Our target was holo-[acyl-carrier-protein] synthase from Bacillales: MIYGIGHDVLEISRMAHILAGKYADAFLNRVLTPAERELAVERKGRLAEFVAGRFAAKEAITKAFGCGIGQIIGFSDMEILPEPGGKPVVYLSSSAWDRLRLPNTGDSNYSIHLSITHQPNIASAFVIVEYKET

We started from this antibody Fv: VH: QVQLVQSGAEVKKPGASVKVSCKASGYNFTDYFINWMRQAPGQGLEWMGWIYPSRGFKKYADKFQGRVTFTLDTSISTAYMELSRLRSDDTAVYYCARQDNDDFAFLYWGQGTLVTVSS VL: DVVMTQSPLSLPVTLGQPASISCRSSQSLVDELGNNELHWYLQKPGQSPQLLIYKADERASGVPDRFSGSGSGTDFTLKISRVEAEDVGVYYCMQTVQYPRTFGQGTKLEIK

Predicted structure:
């Protein structure tokens, strides 16, 4: 059964603008986990697209849980890494699961499904949080 | 205090495999990348790849692809590097190092493990 | 692969005198954020490498201020304002702008 749905869209050119500014390094350290920053090394020449996708995805995740990015789920609580073949997988920290205070808390009851799509200037992320009753 | 302690020196014949361990202490093992380097006698340093203990996420330098495997035992905070089909030019000191989270530099290194491959 | 070329390969220095080590890369080490992804290590005799400088000019914790890094793009310099006996060893530059991570061939500093 669907627990929640989240969606976010943002302009890649606006992300490129942020990344060209003096705040870029602090912004990336805030938004990306260390593992996601390693992935960004492989995306040389496409950094703005990569970061825009991760930002939209993290916004969409927190929208699916109904909280927004903040004290319940922060940027560093969400880690999006590819499985073999490139499909993005969401890892939510155990402390974020605890702060959500969901009924029947545990990763066996909730699954996070993510899709990220890029257009030349648009990043879009769509999230379904699935709940499985036992 | 952060510490990386590697397994002892090994002597191998060509065609064999070697598995070097790197035991971490003084920090949360799953939070930091472990990089592997080697240094042939009288030579410079060569990067072999990294492993991210939290996910088992790995990167191998292309030169070693197909011969090197990084593995973990998170219950004992230990990373492993296995190199197969050994050749005499694989004789080197092998190092593990912890990558810093704020940059890509290596502040903490293991003491090194000498692997000697002789025919 | 990014080729890292150090010079000199051997650097005899008188105690108390300055030393300068060059590292050149085959391509720019500036990432998309404007950071120079160039790091300096010292390997003292019989020891593991130790980090001296990261991102071209930032001293690692505990590194004396007689060590300084400079440069940008493809040309980088490590300077020691006054060489001490404990500075003996081999100095390596390393780039992290792209894979594989690559090191210079090393500069051996000796007291003459």
């Amino acid at each position: 059964m669907i627990y929640g749905i989240g969606h976010d869209v943002l302009e890649i050119s606006r992300m490129a603008h942020i990344l060209a500014g003096k705040y870029a390094d602090a912004f990336l350290n805030r938004v990306l986990t260390p593992a996601e920053r390693e992935l960004a090394v492989e995306r040389k020449g496409r950094l703005a697209e990569f970061v825009a996708g991760r930002f939209a995805a993290k916004e969409a995740i927190t929208k699916a849980f109904g909280c927004g990015i903040g004290q319940i789920i922060g940027f560093s609580d969400m880690e999006i890494l590819p499985e073999p073949g490139g499909k993005p997988v969401v890892y939510l920290s155990s402390s974020a699961w605890d702060r959500l205070r969901l009924p029947n808390t545990g990763d066996s009851n909730y699954s996070i499904h993510l899709s990220i799509t890029h257009q030349p200037n648009i990043a879009s992320a769509f999230v379904i949080v699935e709940y499985k009753e036992t | 205090q952060v510490q990386l302690v590697q397994s002892g020196a090994e002597v191998k014949k060509p065609g064999a495999s070697v598995k070097v361990s790197c035991k971490a202490s003084g920090y949360n093992f799953t939070d930091y990348f472990i990089n592997w380097m080697r240094q042939a006698p009288g030579q410079g340093l060569e990067w072999m790849g990294w492993i991210y203990p939290s996910r088992g996420f790995k990167k191998y330098a292309d030169k070693f692809q197909g011969r090197v495997t990084f593995t973990l035992d998170t219950s004992i905070s230990t990373a492993y590097m296995e190199l197969s089909r050994l050749r005499s030019d694989d004789t080197a000191v092998y190092y593990c190092a912890r990558q810093d989270n704020d940059d890509f530099a290596f502040l903490y290194w293991g003491q090194g493990t000498l692997v000697t491959v002789s025919s | 692969d990014v080729v890292m070329t150090q010079s000199p390969l051997s650097l005899p220095v008188t105690l108390g005198q300055p030393a300068s080590i060059s590292c050149r890369s085959s391509q720019s080490l500036v990432d998309e954020l404007g950071n120079n992804e160039l790091h300096w290590y010292l390997q003292k005799p019989g020891q593991s490498p130790q980090l001296l400088i990261y991102k071209a000019d930032e001293r690692a914790s505990g590194v004396p201020d007689r060590f300084s890094g400079s440069g940008s793009g493809t040309d980088f310099t490590l300077k020691i304002s006054r060489v001490e006996a404990e500075d003996v060893g081999v100095y390596y530059c390393m780039q992290t702008v792209q894979y594989p991570r690559t090191f210079g061939q090393g500069t051996k500093l000796e007291i003459k």

The site centred on a target helix carrying P34, E38, V41 and E42. Around it lay the K44–G45–R46 loop, a helical patch including L19, D25 and L28, and strands bearing E79, L81 and Y91.

Antibody residues carry HC or LC, for heavy or light chain, and are numbered sequentially along each chain; unprefixed residues are the target's. Every structure and effect here came from a structural model, so they are plausible predictions that remain untested.

## Variant 1

With HC W50->K/Y52->K, predicted affinity decreased sharply. In CDR-H2, the tryptophan had packed against and hydrogen-bonded to E38, and the tyrosine had done likewise with E79. Lysines might seem to suit those acids, but no reliable pose emerged, suggesting that charge could not replace the rings.

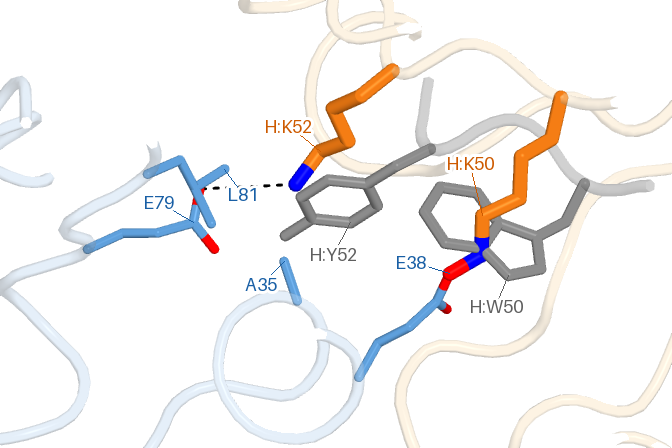
HC W50->K/Y52->K near A35, E38 and E79, with old side chains gray, new ones orange and target residues blue. Only one of the repeated predictions is pictured each time, with dashes for its possible hydrogen bonds; the discussion ignores those that don't recur across predictions.

## Variant 2

HC R55->V/LC N35->Y was computed to be highly unfavorable. The arginine had formed a salt bridge with E79 and rested on L81 and Y91, while the asparagine had hydrogen-bonded to D25. Valine cannot form that bridge, but with the pose uncertain, either mutation could have been responsible.

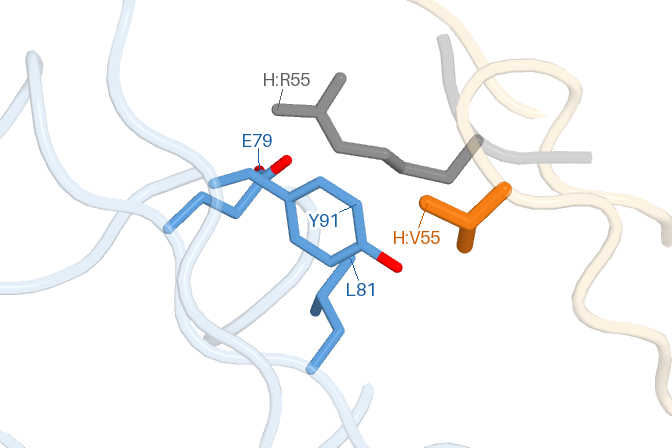
HC R55->V beside E79, L81 and Y91.

## Variant 3

HC F33->I/LC E32->D outperformed the start in silico and became the baseline. The CDR-H1 isoleucine kept P34 and E38 but let go of A35. The CDR-L1 aspartate retained hydrogen bonds to the G45 and L47 backbone and now packed against K44, as did LC V97, while LC Q98 lost its bond there. The shorter acid may have fitted the loop more closely, though neither mutation was tested alone.

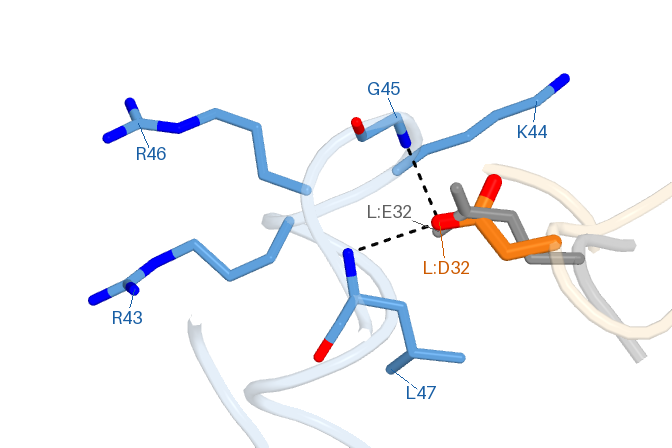
LC E32->D beside K44, G45 and L47.

## Variant 4

The modelled interaction got much weaker with HC K59->H/LC L33->N. Histidine gave up the salt bridge to E42. The leucine had nestled among L19, A24, D25, L28 and L47, whereas asparagine only touched A24 and hydrogen-bonded to D25, probably a poor trade on a largely hydrophobic patch.

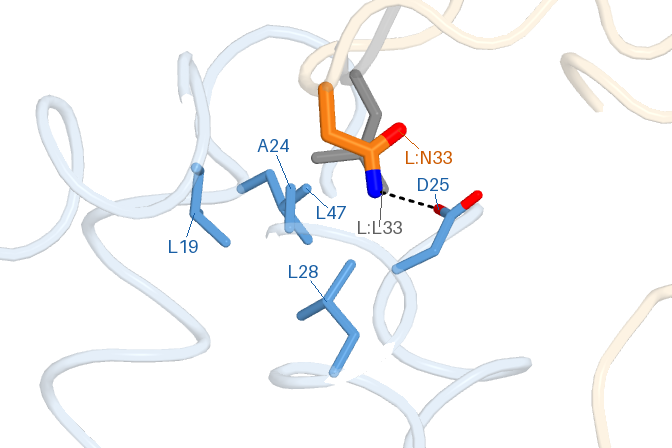
LC L33->N among L19, A24, D25, L28 and L47.

## Variant 5

HC W50->D/LC L33->Y was expected to hurt greatly, and the model could not place the antibody with confidence. Aspartate may have repelled E38, the tryptophan's former partner, and tyrosine may have crowded the leucine's patch.

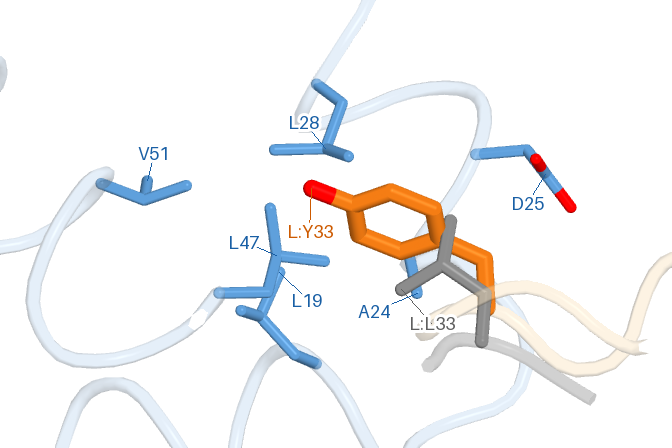
LC L33->Y, overlaid on the baseline's pose, near L19, L28 and L47.

## Variant 6

HC S54->Y/K59->H underperformed in silico. The serine had only grazed E79, and the larger tyrosine merely brushed E79, S93 and S94. Histidine again lost the E42 salt bridge, the likelier cost.

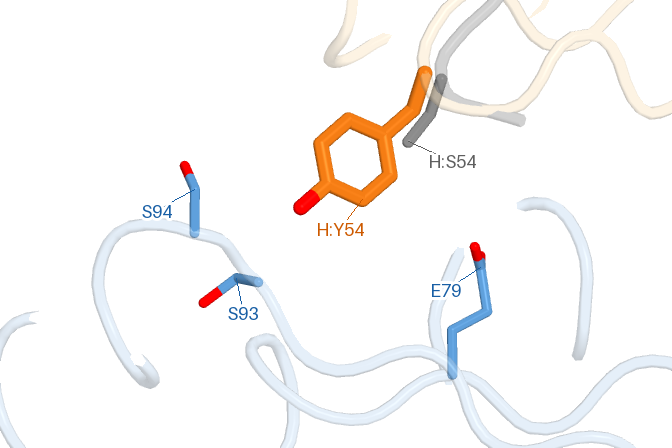
HC S54->Y near E79, S93 and S94.

## Variant 7

After HC K59->T/Q99->N, predicted affinity fell steeply. Threonine made no lasting contact in place of the E42 bridge. The shorter CDR-H3 amide still hydrogen-bonded to E38, but HC W50 no longer did, hinting at a disturbed network around that glutamate.

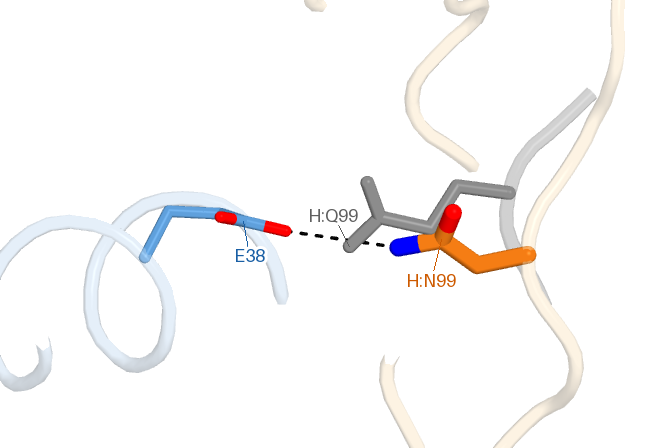
HC Q99->N beside E38.

## Variant 8

HC R55->K/LC L33->Y made the modelled interaction far weaker, with no dependable pose. Lysine kept the charge but lacked the flat guanidinium of the arginine that had engaged E79, L81 and Y91. Alternatively, the bulky tyrosine may have been the problem.

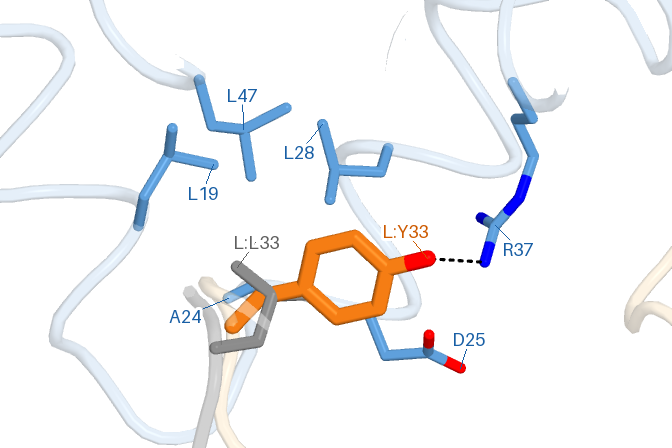
LC L33->Y near L19, D25, L28, R37 and L47.

## Variant 9

HC F104->L/LC D32->Q was computed to be strongly unfavorable. The CDR-H3 phenylalanine had covered E38 and V41, while leucine scarcely reached E38. Glutamine bonded to the backbone of R43 instead of G45 and L47, and packing against K44 disappeared.

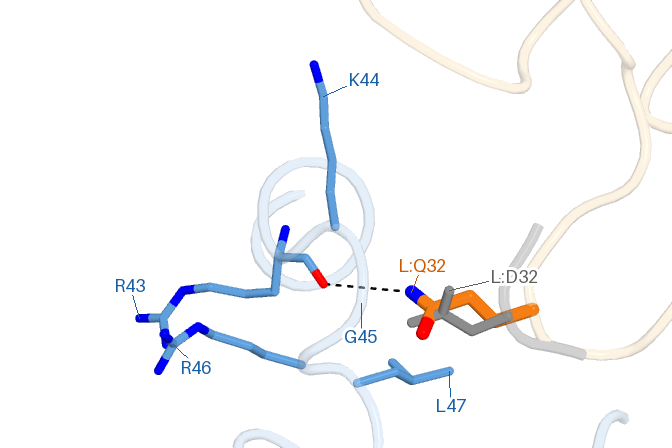
LC D32->Q beside R43, K44, G45 and L47.

## Variant 10

Predicted affinity decreased greatly with HC N101->F/LC K55->N. Phenylalanine preserved the backbone hydrogen bond to R37 and picked up P34, which HC Y52 released. In CDR-L2, asparagine gave up a salt bridge to D25, plausibly the greater loss.

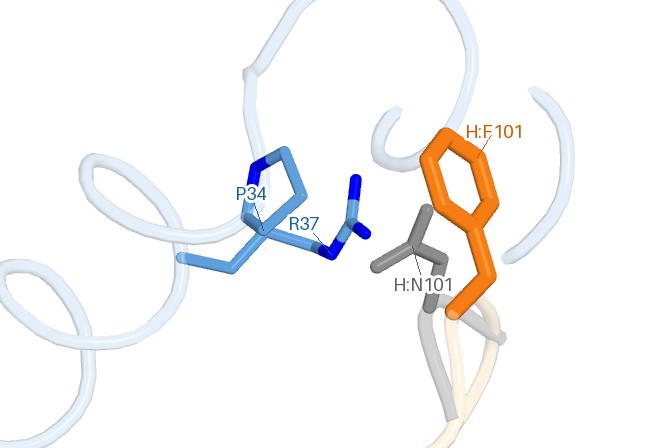
HC N101->F beside P34 and R37.

## Variant 11

HC D31->F/LC D32->Q badly underperformed in silico. HC position 31 stayed at the fringe of P34, perhaps leaving a hydrophobic ring exposed. Glutamine kept the loop bonds and added one to the R43 backbone, though LC V97 lost K44. These contacts did not readily explain so large a drop.

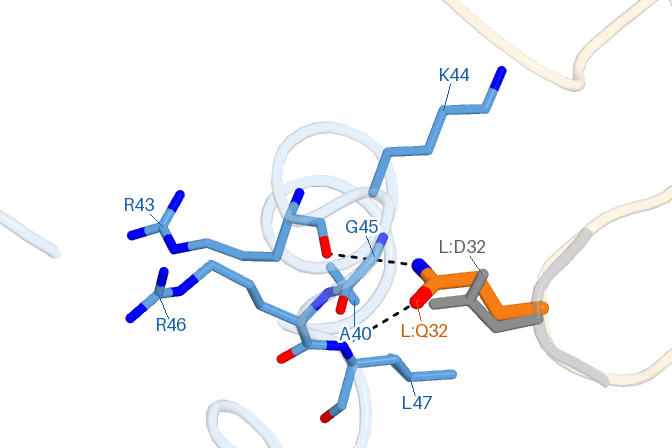
LC D32->Q with target residues A40 and R43 through L47.

## Variant 12

LC D32->S/R101->G was expected to hurt severely, and no convincing pose was found. Glycine removed the CDR-L3 side chain that had salt-bridged E38, while serine removed the carboxylate that had held the G45 and L47 backbone.

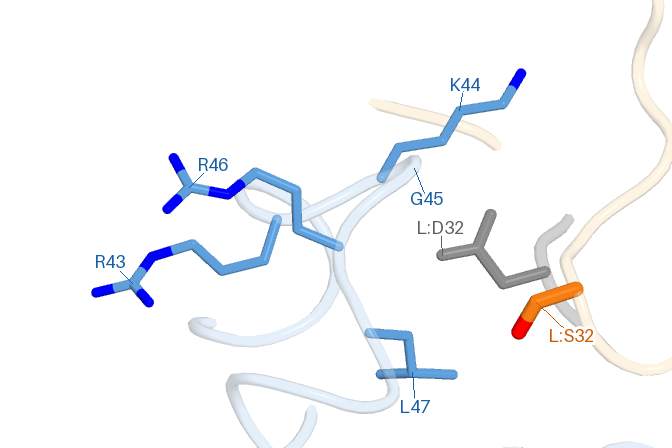
LC D32->S, overlaid on the baseline's pose, beside K44, G45 and L47.

## Variant 13

HC F104->M/LC L33->I left predicted affinity about unchanged, so the baseline stayed. Methionine kept V41 but not E38, and isoleucine held the leucine's patch except for L47. Staying hydrophobic at a similar size apparently preserved enough packing.

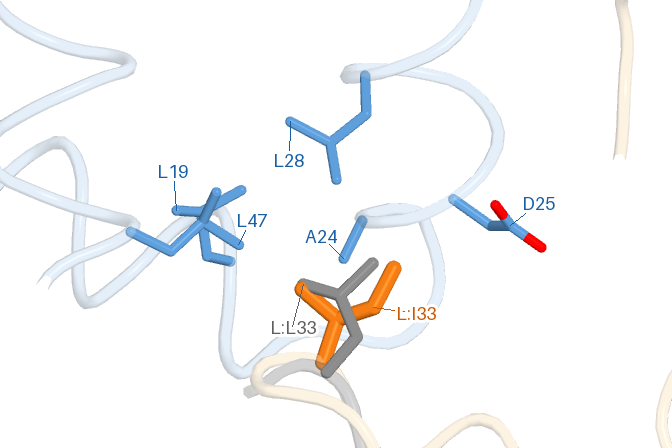
LC L33->I among L19, A24, D25, L28 and L47.

## Variant 14

With HC F104->M/LC T96->D, the modelled interaction got weaker. This time methionine kept E38 rather than V41, and aspartate lost the threonine's faint touch on V41. Since methionine had been tolerated in variant 13, suspicion fell on the new negative charge near an acidic helix.

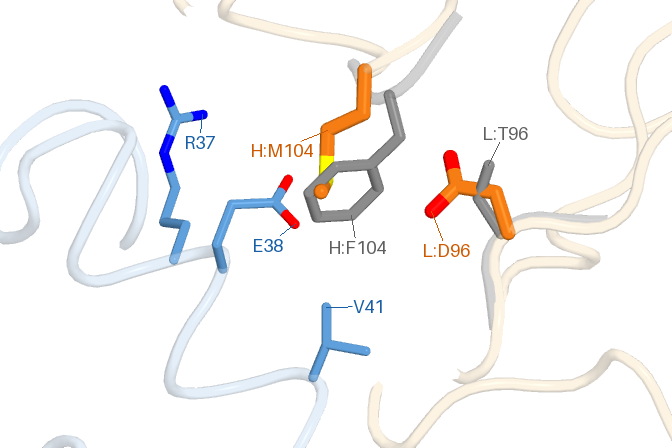
HC F104->M/LC T96->D near R37, E38 and V41.

## Variant 15

HC N101->D/LC D32->E was computed to be very unfavorable. Both positions kept their hydrogen bonds, although glutamate no longer packed against K44. Farther away, HC W50 lost its bond to E38, and HC R55 lost E79 and L81. Modest local changes may thus have shifted the whole interface.

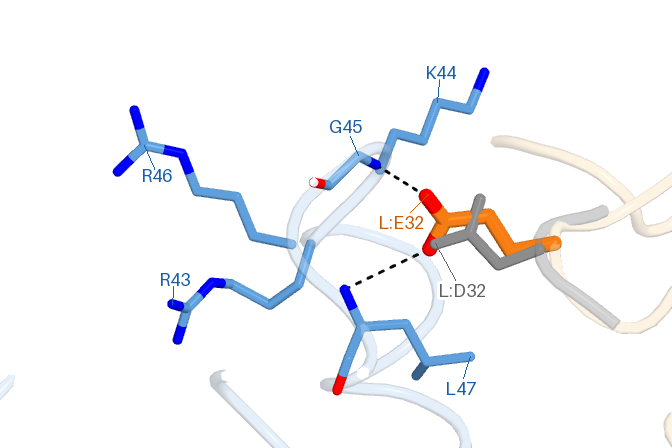
LC D32->E beside K44, G45 and L47.

## Variant 16

With HC S54->K/LC Y99->R, predicted affinity increased, and both mutations entered the baseline. The CDR-L3 tyrosine had hydrogen-bonded to E38 and lain against V41 and E42; arginine instead took over the E42 salt bridge from HC K59. HC N101 exchanged its R37 bond for packing against P34. The new lysine hardly touched E79, but both added charges may have complemented this acidic surface.

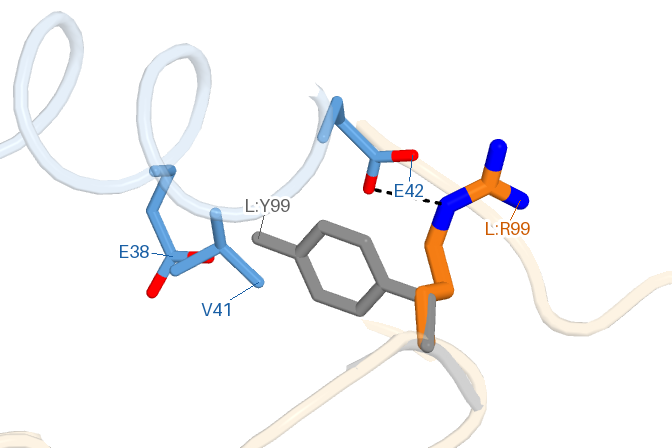
LC Y99->R beside E38, V41 and E42.

## Variant 17

HC Y52->T/R55->F underperformed that baseline in silico. Threonine kept only A35, and phenylalanine lay against E79, Y91, L92 and S93. Both the hydrogen bond and the salt bridge to E79 were gone, which apparently outweighed the new packing and a bond from HC K54 to the S76 backbone.

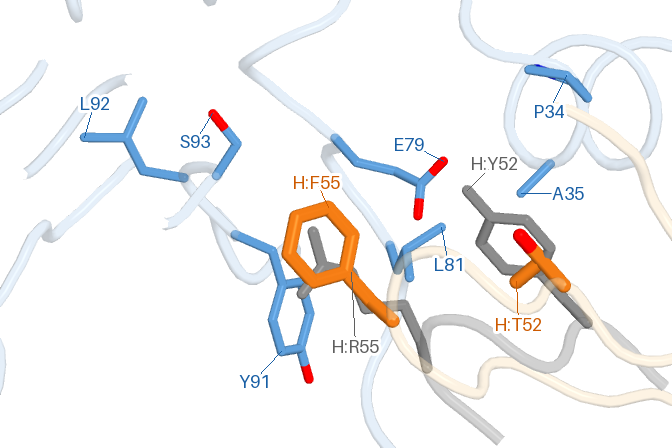
HC Y52->T/R55->F near A35, E79, L81 and Y91.

## The final design and the target's preferences

The best design was variant 16, which carried HC F33->I/S54->K and LC E32->D/Y99->R and far outperformed the start in silico.

Its sequence was: VH: QVQLVQSGAEVKKPGASVKVSCKASGYNFTDYIINWMRQAPGQGLEWMGWIYPKRGFKKYADKFQGRVTFTLDTSISTAYMELSRLRSDDTAVYYCARQDNDDFAFLYWGQGTLVTVSS VL: DVVMTQSPLSLPVTLGQPASISCRSSQSLVDDLGNNELHWYLQKPGQSPQLLIYKADERASGVPDRFSGSGSGTDFTLKISRVEAEDVGVYYCMQTVQRPRTFGQGTKLEIK

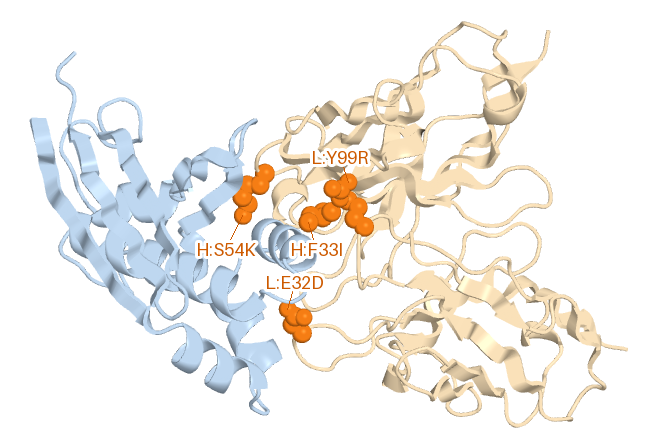
The final complex, with the target pale blue, the binder pale orange and side chains that differ from the start as orange spheres.

Because mutations came in pairs, the lessons for single positions are inferences. The predictions favored positive partners for the target's acids: HC R55 for E79, LC R101 for E38, LC K55 for D25, and LC R99 or HC K59 for E42. They also favored aromatic hydrogen-bond donors at HC W50 and HC Y52, with HC Q99 completing the network around E38.

Elsewhere, they favored a short acid at LC position 32 for the G45–L47 backbone, leucine or isoleucine at LC position 33 for the hydrophobic patch, and phenylalanine or methionine at HC position 104, with HC I33 against P34. They argued against removing salt bridges without replacement, adding acids near the E38 helix, lengthening LC D32, and putting a polar or bulky residue in place of LC L33.